A tryptophan on a helix, offering its broad indole ring to an approaching binder, is the most distinctive residue of this site. The target is a putative D-alanyl-D-alanine carboxypeptidase from a prokaryotic dsDNA virus, and the binder is a nanobody of 112 residues.

Target sequence: MPKRQAELEKLRDPFYSAIKWMIFLIEKEGLPLTVFETYRGADRQNYLKEKGLSNAGASQSPHNYGLAADFILDTDKCDVRKREWPEGSGVFYPDAWDYDSKEGKHAFIRLGEIAKSLGLVWGGDWKSLKDYPHVEMPEWRKNI

Starting nanobody: EVQLVESGGGLVQAGGSLRLSCVASGIIIRNNPMAWYRQPPGNERDWVATIFDRYTNYADSVKGRFTVSRDNAKNTLYLQMNSLEPEDTATYYCWDVTNPIWGQGTLVTVSS

Here is the predicted structure of the unmutated complex.
């Protein structure tokens, strides 16, 4: 299984600098958010496509260029609904993607507002295939 | 003490142009993410535009009509507003993302 990376070092400037500001503002406001993924290599991108977890192949995602970052809920710091995982197991965990809970919705909306204040694109604003954790560089295809 | 002072607002007919200025003191805005927000009458503040480092971005409603820029020597942020519409009527504020203090704003009124 290709490793998921949450480190900032492979993010490209000025996106790297914007994400550092974003993390600072998240912490200053006390939002229950943490970085889930930043750079995504070709092997992991292809793995996610093969598993049906991404529609993009290698080199077709801003993650592949260090121009996107995903933030999820820190479930130790907020009330979220539980989700069965694996499906059918009878085992339930707090859902770090729970946009529908009061605290989850607030955190993801604030993520989007902070992202916009920094001039970034928030996946929650997309008209279809909304991606509430996702933040990316504007017009990233023109900057690769 | 940090202070952001907006100016350049006024009454303009639809289709017209205005240039807003925001003079900063107590901070150096050179490398800070700087934004414009607007508050239409009776509504909440909405994001308009951001400039940071080498990039800018805009709310969909103003793309192609508004341009954010800055003059680092004058420590001043600008918003050039063209093709103004009545829906652009609002009090406009500049915002330093790193030091979140709102100024008094500058009123823009666009008549039909």

Numbering runs sequentially along each chain, without an antibody scheme. All structures and outcomes here are computed, with no assay behind them.

At the start, the nanobody's Phe52 (CDR2) and Thr98 (CDR3) meet that tryptophan, Trp21. Its Trp47, Thr50, Tyr55 and Asn57 hydrogen-bond to the target backbone between Lys116 and Gly119, where a helix runs into a loop. Each step makes replacements in the parent, the best design so far, and is judged against it.

## Step 1: Asp53Val

Asp53, in the binder's CDR2, rests against the target's Pro14. With valine there, predicted binding is greatly reduced. The variant has no reliable pose, so contacts cannot explain the loss, though a branched, nonpolar side chain may suit this loop poorly.

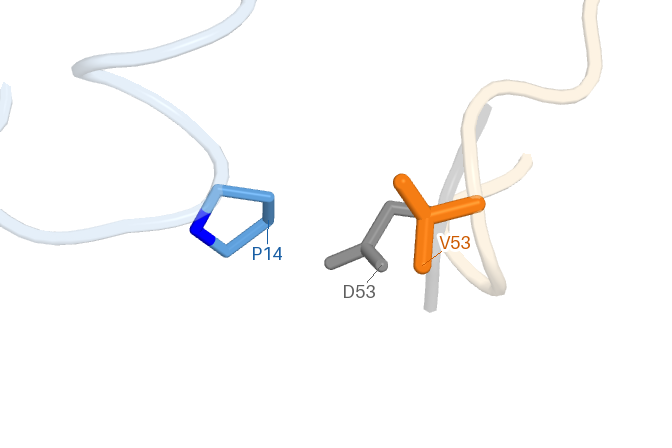
Asp53Val laid onto the parent's pose, with the old side chain gray, the new one orange and the target's Pro14 blue. In every panel, a dashed line is a polar contact in that particular model; the text follows the consensus of the predictions, so the two can differ.

## Step 2: Asn57His

Histidine replaces CDR2's Asn57, which hydrogen-bonds to the backbone of target Gly119 and lies against Pro138. Predicted binding is much weaker, and no convincing complex emerges. A rigid ring may be hard to fit so near the target's main chain.

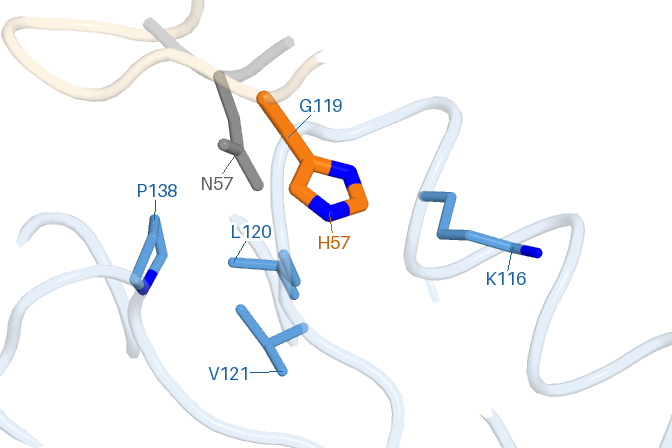
Asn57His with target Lys116, Gly119, Val121 and Pro138.

## Step 3: Tyr55Lys and Asn57Ser

Tyr55Lys accompanies Asn57Ser in CDR2. The tyrosine spans the target's Pro14, Leu118, Gly119, Met137 and Pro138, and bonds to the Leu118 backbone. The pair sharply reduces predicted binding and leaves the pose uncertain. Lysine is plausibly a poor cover for this largely nonpolar patch, but either replacement could be responsible.

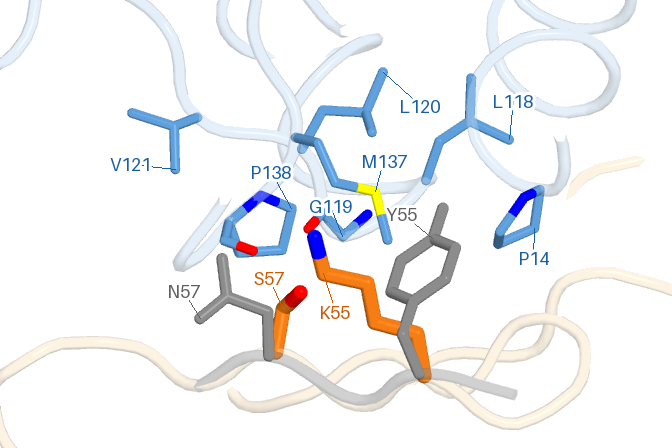
Tyr55Lys and Asn57Ser on the parent's pose, near target Pro14, Gly119 and Pro138.

## Step 4: Thr50Trp and Asn57Lys

Thr50Trp alters a CDR2 residue that bonds to the backbone of target Lys116 and Ser117, while Asn57Lys alters the contact with Gly119. Predicted binding is far weaker, with no dependable placement. Tryptophan probably needs more room than threonine leaves, although the lysine's share is unknown.

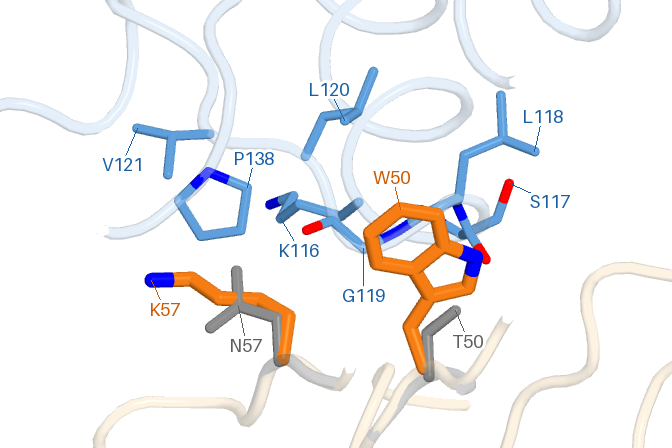
Thr50Trp and Asn57Lys on the parent's pose, beside target Lys116 through Val121 and Pro138.

## Step 5: Tyr55Ser

Tyr55Ser alone removes the binder's ring from between target Pro14 and Pro138. Predicted binding falls steeply, and the pose is unresolved. Serine keeps a hydroxyl but has little reach or surface, which suggests that tyrosine's size matters here.

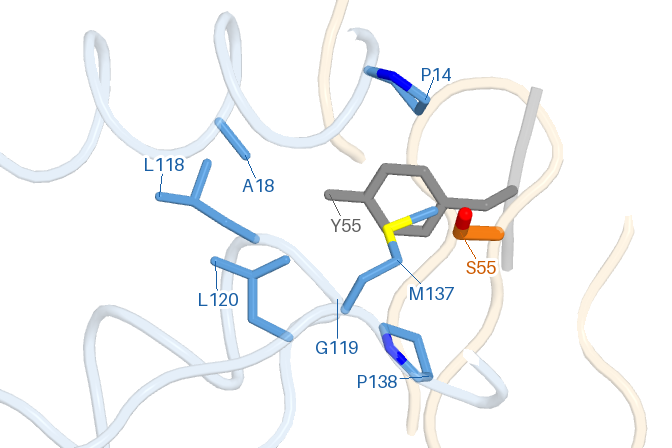
Tyr55Ser among target Pro14, Leu118, Met137 and Pro138.

## Step 6: Pro33Ile

In CDR1, isoleucine replaces Pro33, which touches the target's Leu118. The result is much weaker predicted binding, without a trustworthy pose. Both residues are nonpolar, so the likelier issue is the loss of proline's compact shape or its restraint on the backbone.

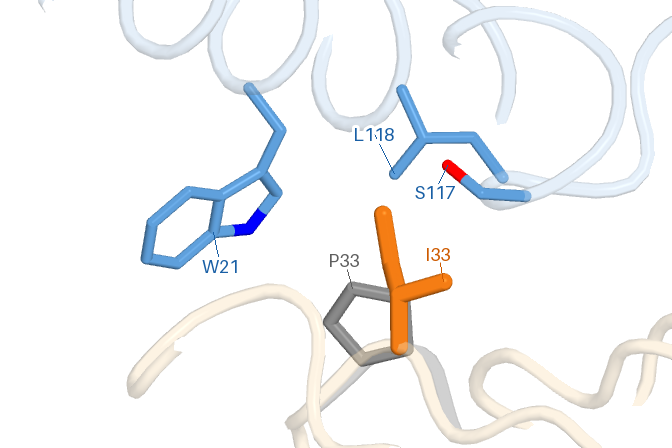
Pro33Ile on the parent's pose, with target Trp21, Ser117 and Leu118.

## Step 7: Val97Trp and Thr98Ile

Val97Trp and Thr98Ile change neighbors in CDR3, where the valine meets target Ser117 and Leu118 and the threonine meets Trp21. Predicted binding is greatly reduced, and the nanobody cannot be placed reliably. Added bulk may crowd the interface, but this step alone cannot say where.

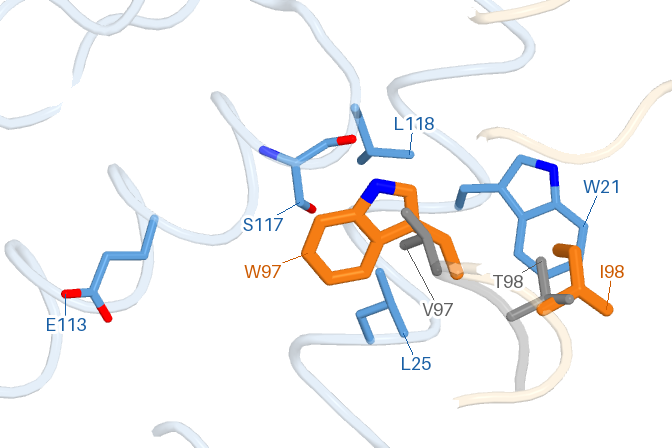
Val97Trp and Thr98Ile on the parent's pose, facing target Trp21, Leu25, Ser117 and Leu118.

## Step 8: Tyr55Gly and Thr98Val

Tyr55Gly deletes the broad CDR2 side chain, and Thr98Val exchanges a hydroxyl for a methyl beside target Trp21. Together they leave predicted binding far weaker.

In a shifted pose, Gly55 only grazes target Pro14, while Val98 meets Trp21 and bonds through its backbone to Lys28. The binder gains contacts elsewhere, including a bond from Asp53 to target Ser17, but loses its bonds to Lys116. Given step 5, the missing tyrosine is the likely cause.

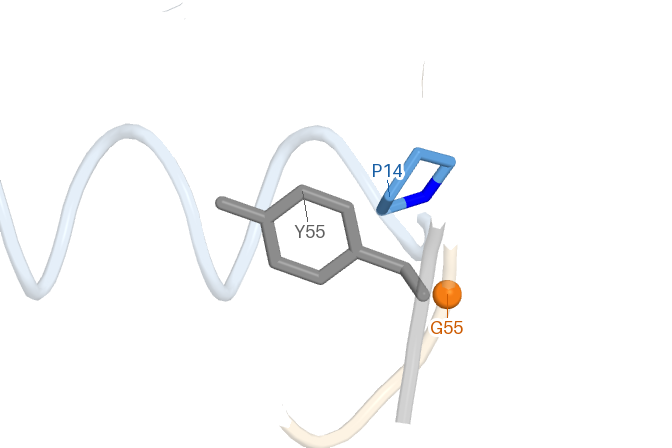
Tyr55Gly near target Pro14, with the parent laid onto the new pose.

## Step 9: Thr98Ile

Thr98Ile now stands alone, at the CDR3 contact with target Trp21. Predicted binding is improved, and this variant becomes the parent.

Ile98 still lies against Trp21. The partner is the same, so the gain probably comes from a larger, nonpolar side chain covering the indole better. The comparison also points to Val97Trp as the damaging replacement in step 7: a useful change can be hidden by its companion.

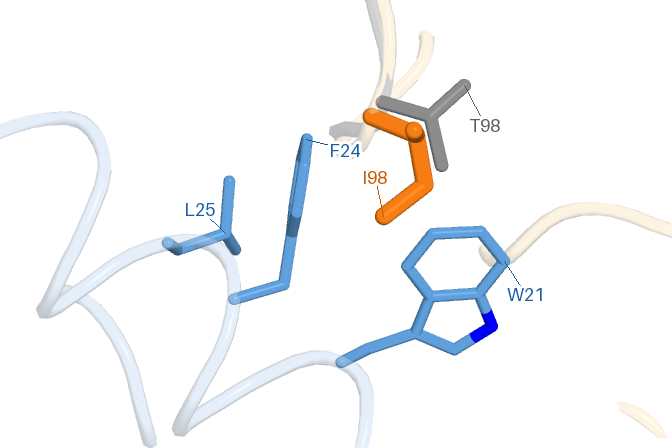
Thr98Ile with target Trp21, Phe24 and Leu25.

## Step 10: Ala35Leu and Tyr55Phe

Ala35Leu enlarges a CDR1 residue that just reaches target Ser117, and Tyr55Phe takes the hydroxyl from a residue bonded to the Leu118 backbone. Predicted binding drops sharply, with no settled pose. Crowding by leucine, a lost hydrogen bond or both could account for it.

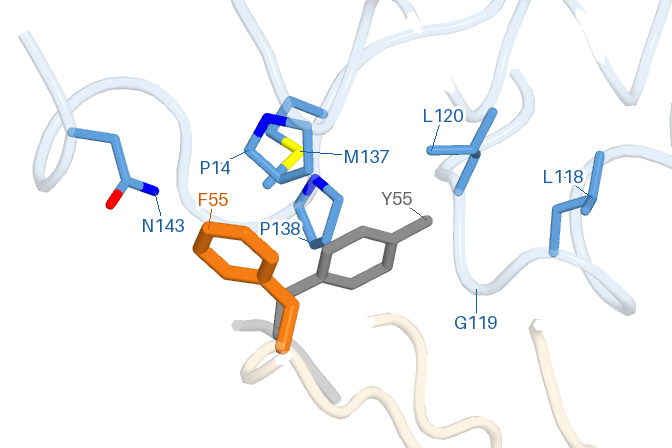
Tyr55Phe on the parent's pose, among target Pro14, Leu118, Met137 and Pro138.

## Step 11: Phe52Trp

The binder's Phe52 sits against target Ser17, Ala18 and Trp21. Tryptophan in its place makes predicted binding much weaker and the pose doubtful. Aromatic character is evidently not enough, and the space beside this helix may be shaped for the smaller ring.

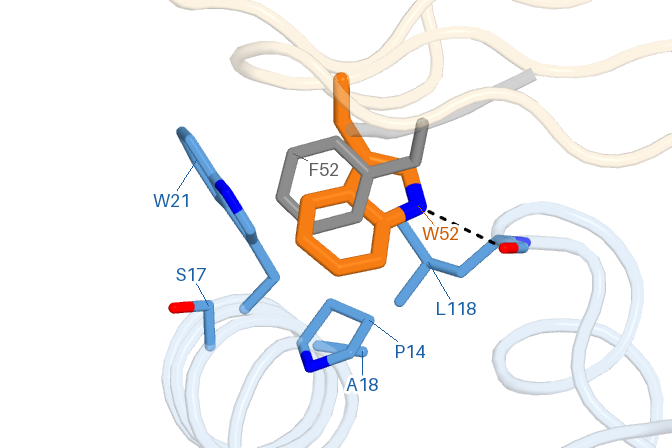
Phe52Trp with target Pro14, Ser17, Ala18, Trp21 and Leu118.

## Step 12: Asn57Met and Pro100Arg

Asn57Met replaces the amide bonded to target Gly119, and Pro100Arg replaces a CDR3 residue that only brushes Lys28. Predicted binding is stronger, and both replacements join Ile98 in the new parent.

Met57 lies along the target's Gly119, Met137 and Pro138, a reasonable setting for a flexible, nonpolar chain. Arg100 forms a salt bridge with target Glu29, though it also approaches the positive Arg110. The pose shifts: the binder's Trp47 and Thr50 release Lys116, Trp47 moves onto Gly119, Phe52 reaches Pro14, and Asp53 hydrogen-bonds to Trp21. Packing and charge pairing may both help, but their shares cannot be separated.

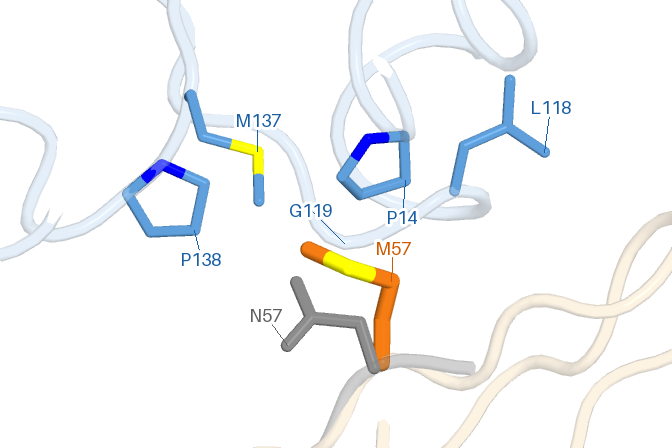
Asn57Met near target Gly119, Met137 and Pro138, with the parent laid onto the new pose.

## Step 13: Asp53Gly and Arg100Ser

Asp53Gly removes the side chain bonded to target Trp21, and Arg100Ser removes the partner of Glu29. Predicted binding is greatly reduced. Neither new residue keeps a consistent contact, and the binder's Ile98 loses touch with target Leu25. Losing either polar interaction could contribute.

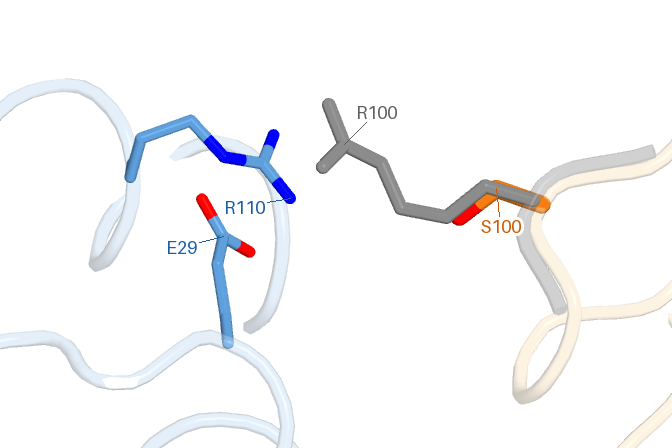
Arg100Ser with target Glu29 and Arg110.

## Step 14: Asp53Glu and Arg100Leu

Asp53Glu lengthens the acid beside target Trp21, while Arg100Leu neutralizes the position facing Glu29. Far weaker predicted binding follows. Glu53 bonds to target Ser17 instead, Leu100 finds no lasting partner, and the binder's Val97 leaves target Leu25. Keeping an acid at position 53 does not rescue this pair, perhaps because its reach differs or because the salt bridge is gone.

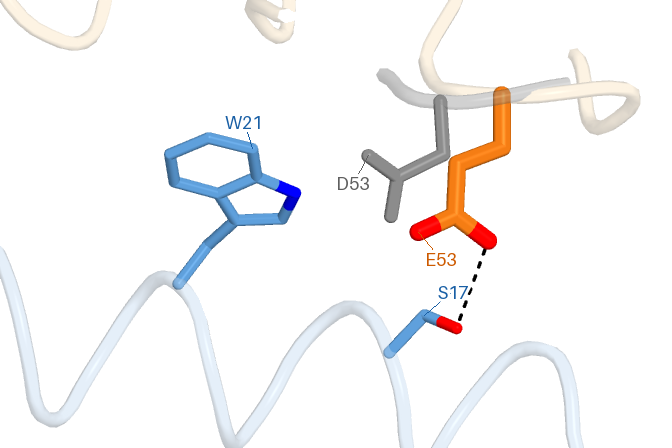
Asp53Glu with target Ser17 and Trp21.

## Step 15: Thr50Asp and Asn99Leu

Thr50Asp changes a residue that now bonds to the backbone of target Ser117 and touches Leu118. Asn99Leu changes a CDR3 residue in faint contact with Lys28. Predicted binding is much reduced, and no clear pose remains. A carboxylate may be unwelcome near the carbonyls at a helix end, though the leucine could also be at fault.

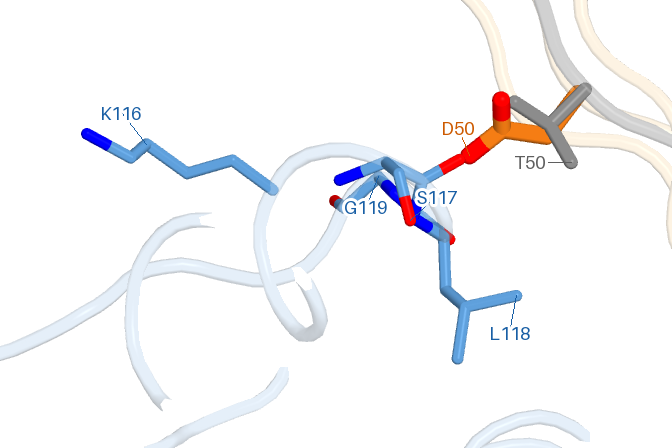
Thr50Asp on the parent's pose, beside target Lys116 through Gly119.

## Step 16: Thr50Tyr and Phe52Leu

Thr50Tyr adds a ring beside target Ser117 and Leu118, while Phe52Leu removes one from Pro14, Ser17, Ala18 and Trp21. Predicted binding weakens greatly. Without a reliable pose, overfilling one space and underfilling the other are only possible explanations.

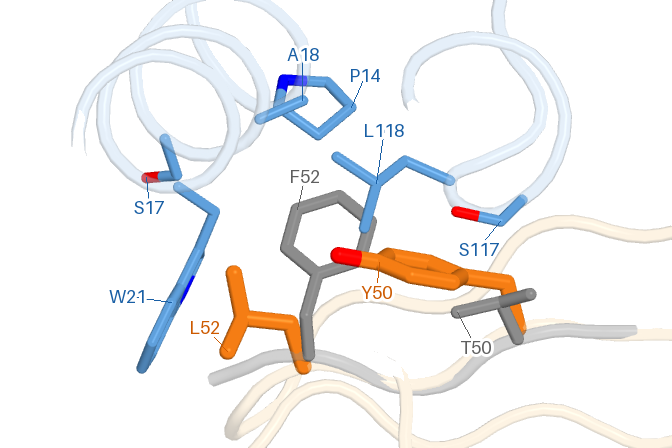
Phe52Leu and Thr50Tyr on the parent's pose, with target Pro14, Trp21, Ser117 and Leu118.

## Step 17: Arg100Phe

Phenylalanine replaces the binder's Arg100, which pairs with target Glu29 near Arg110. Predicted binding is reduced, though less severely than in the other losses. Phe100 only skims those residues, and Val97 loses its contact with target Leu25. This single replacement suggests that arginine's salt bridge outweighs the nearby repulsion.

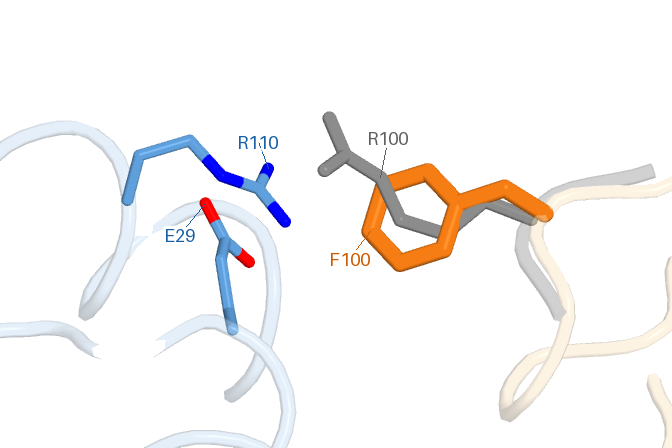
Arg100Phe with target Glu29 and Arg110.

## Step 18: Ala35Gln

Ala35Gln puts a longer, polar side chain where CDR1 lightly touches target Ser117. Predicted binding is far weaker, and the placement is uncertain. There is probably little room here, which would also fit the leucine variant of step 10.

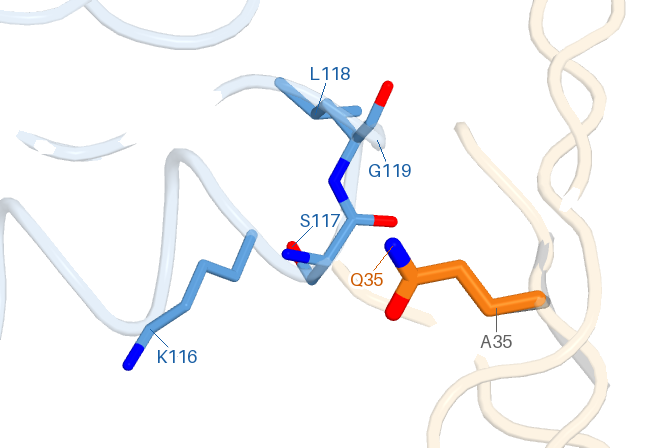
Ala35Gln on the parent's pose, beside target Lys116 through Gly119.

## What the target asks of a binder

The best design is the parent from step 12, carrying Asn57Met, Thr98Ile and Pro100Arg. Its predicted binding is much stronger than that of the start, and its interface is modelled with confidence.

Final nanobody: EVQLVESGGGLVQAGGSLRLSCVASGIIIRNNPMAWYRQPPGNERDWVATIFDRYTMYADSVKGRFTVSRDNAKNTLYLQMNSLEPEDTATYYCWDVINRIWGQGTLVTVSS

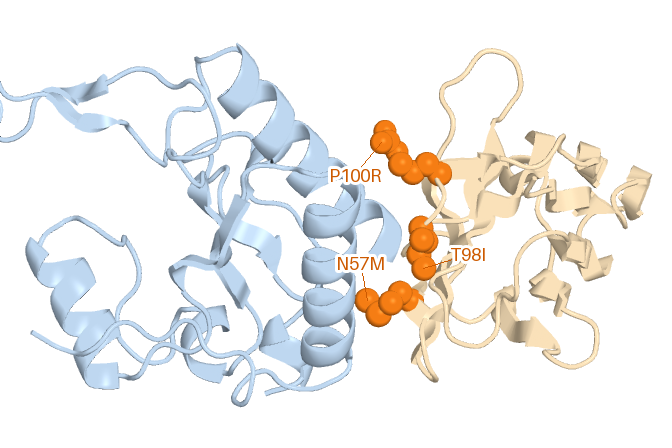
The final complex, with the target pale blue, the binder pale orange and side chains that differ from the start as orange spheres.

The predictions favor a binder that surrounds the target's Trp21. Pro33 and Phe52 supply compact rings, Asp53 a short hydrogen-bonding acid, and Ile98 a branched, nonpolar side chain that also reaches target Phe24, Leu25 and Lys28. Next to it, Val97 rests on Leu25.

Around target Ser117 to Gly119, they favor small residues at binder positions 35 and 50, with threonine at 50 bonding to the backbone, and a flexible methionine at 57 extending to Met137 and Pro138. Position 55 does best as tyrosine, which in the final pose bonds to target Asp13 and covers Pro14 and Ser17. Positive side chains complete the interface, with Arg100 paired to target Glu29 and framework Lys63 to Glu139, although the binder's Asp60 also lies near that last acid.

The predictions disfavor extra bulk at binder positions 33, 35, 52 and 97, valine at 53, histidine at 57, and loss of the ring at 55 or the charge at 100. Aromatic or acidic residues at 50 also look risky, though they appear only alongside other replacements.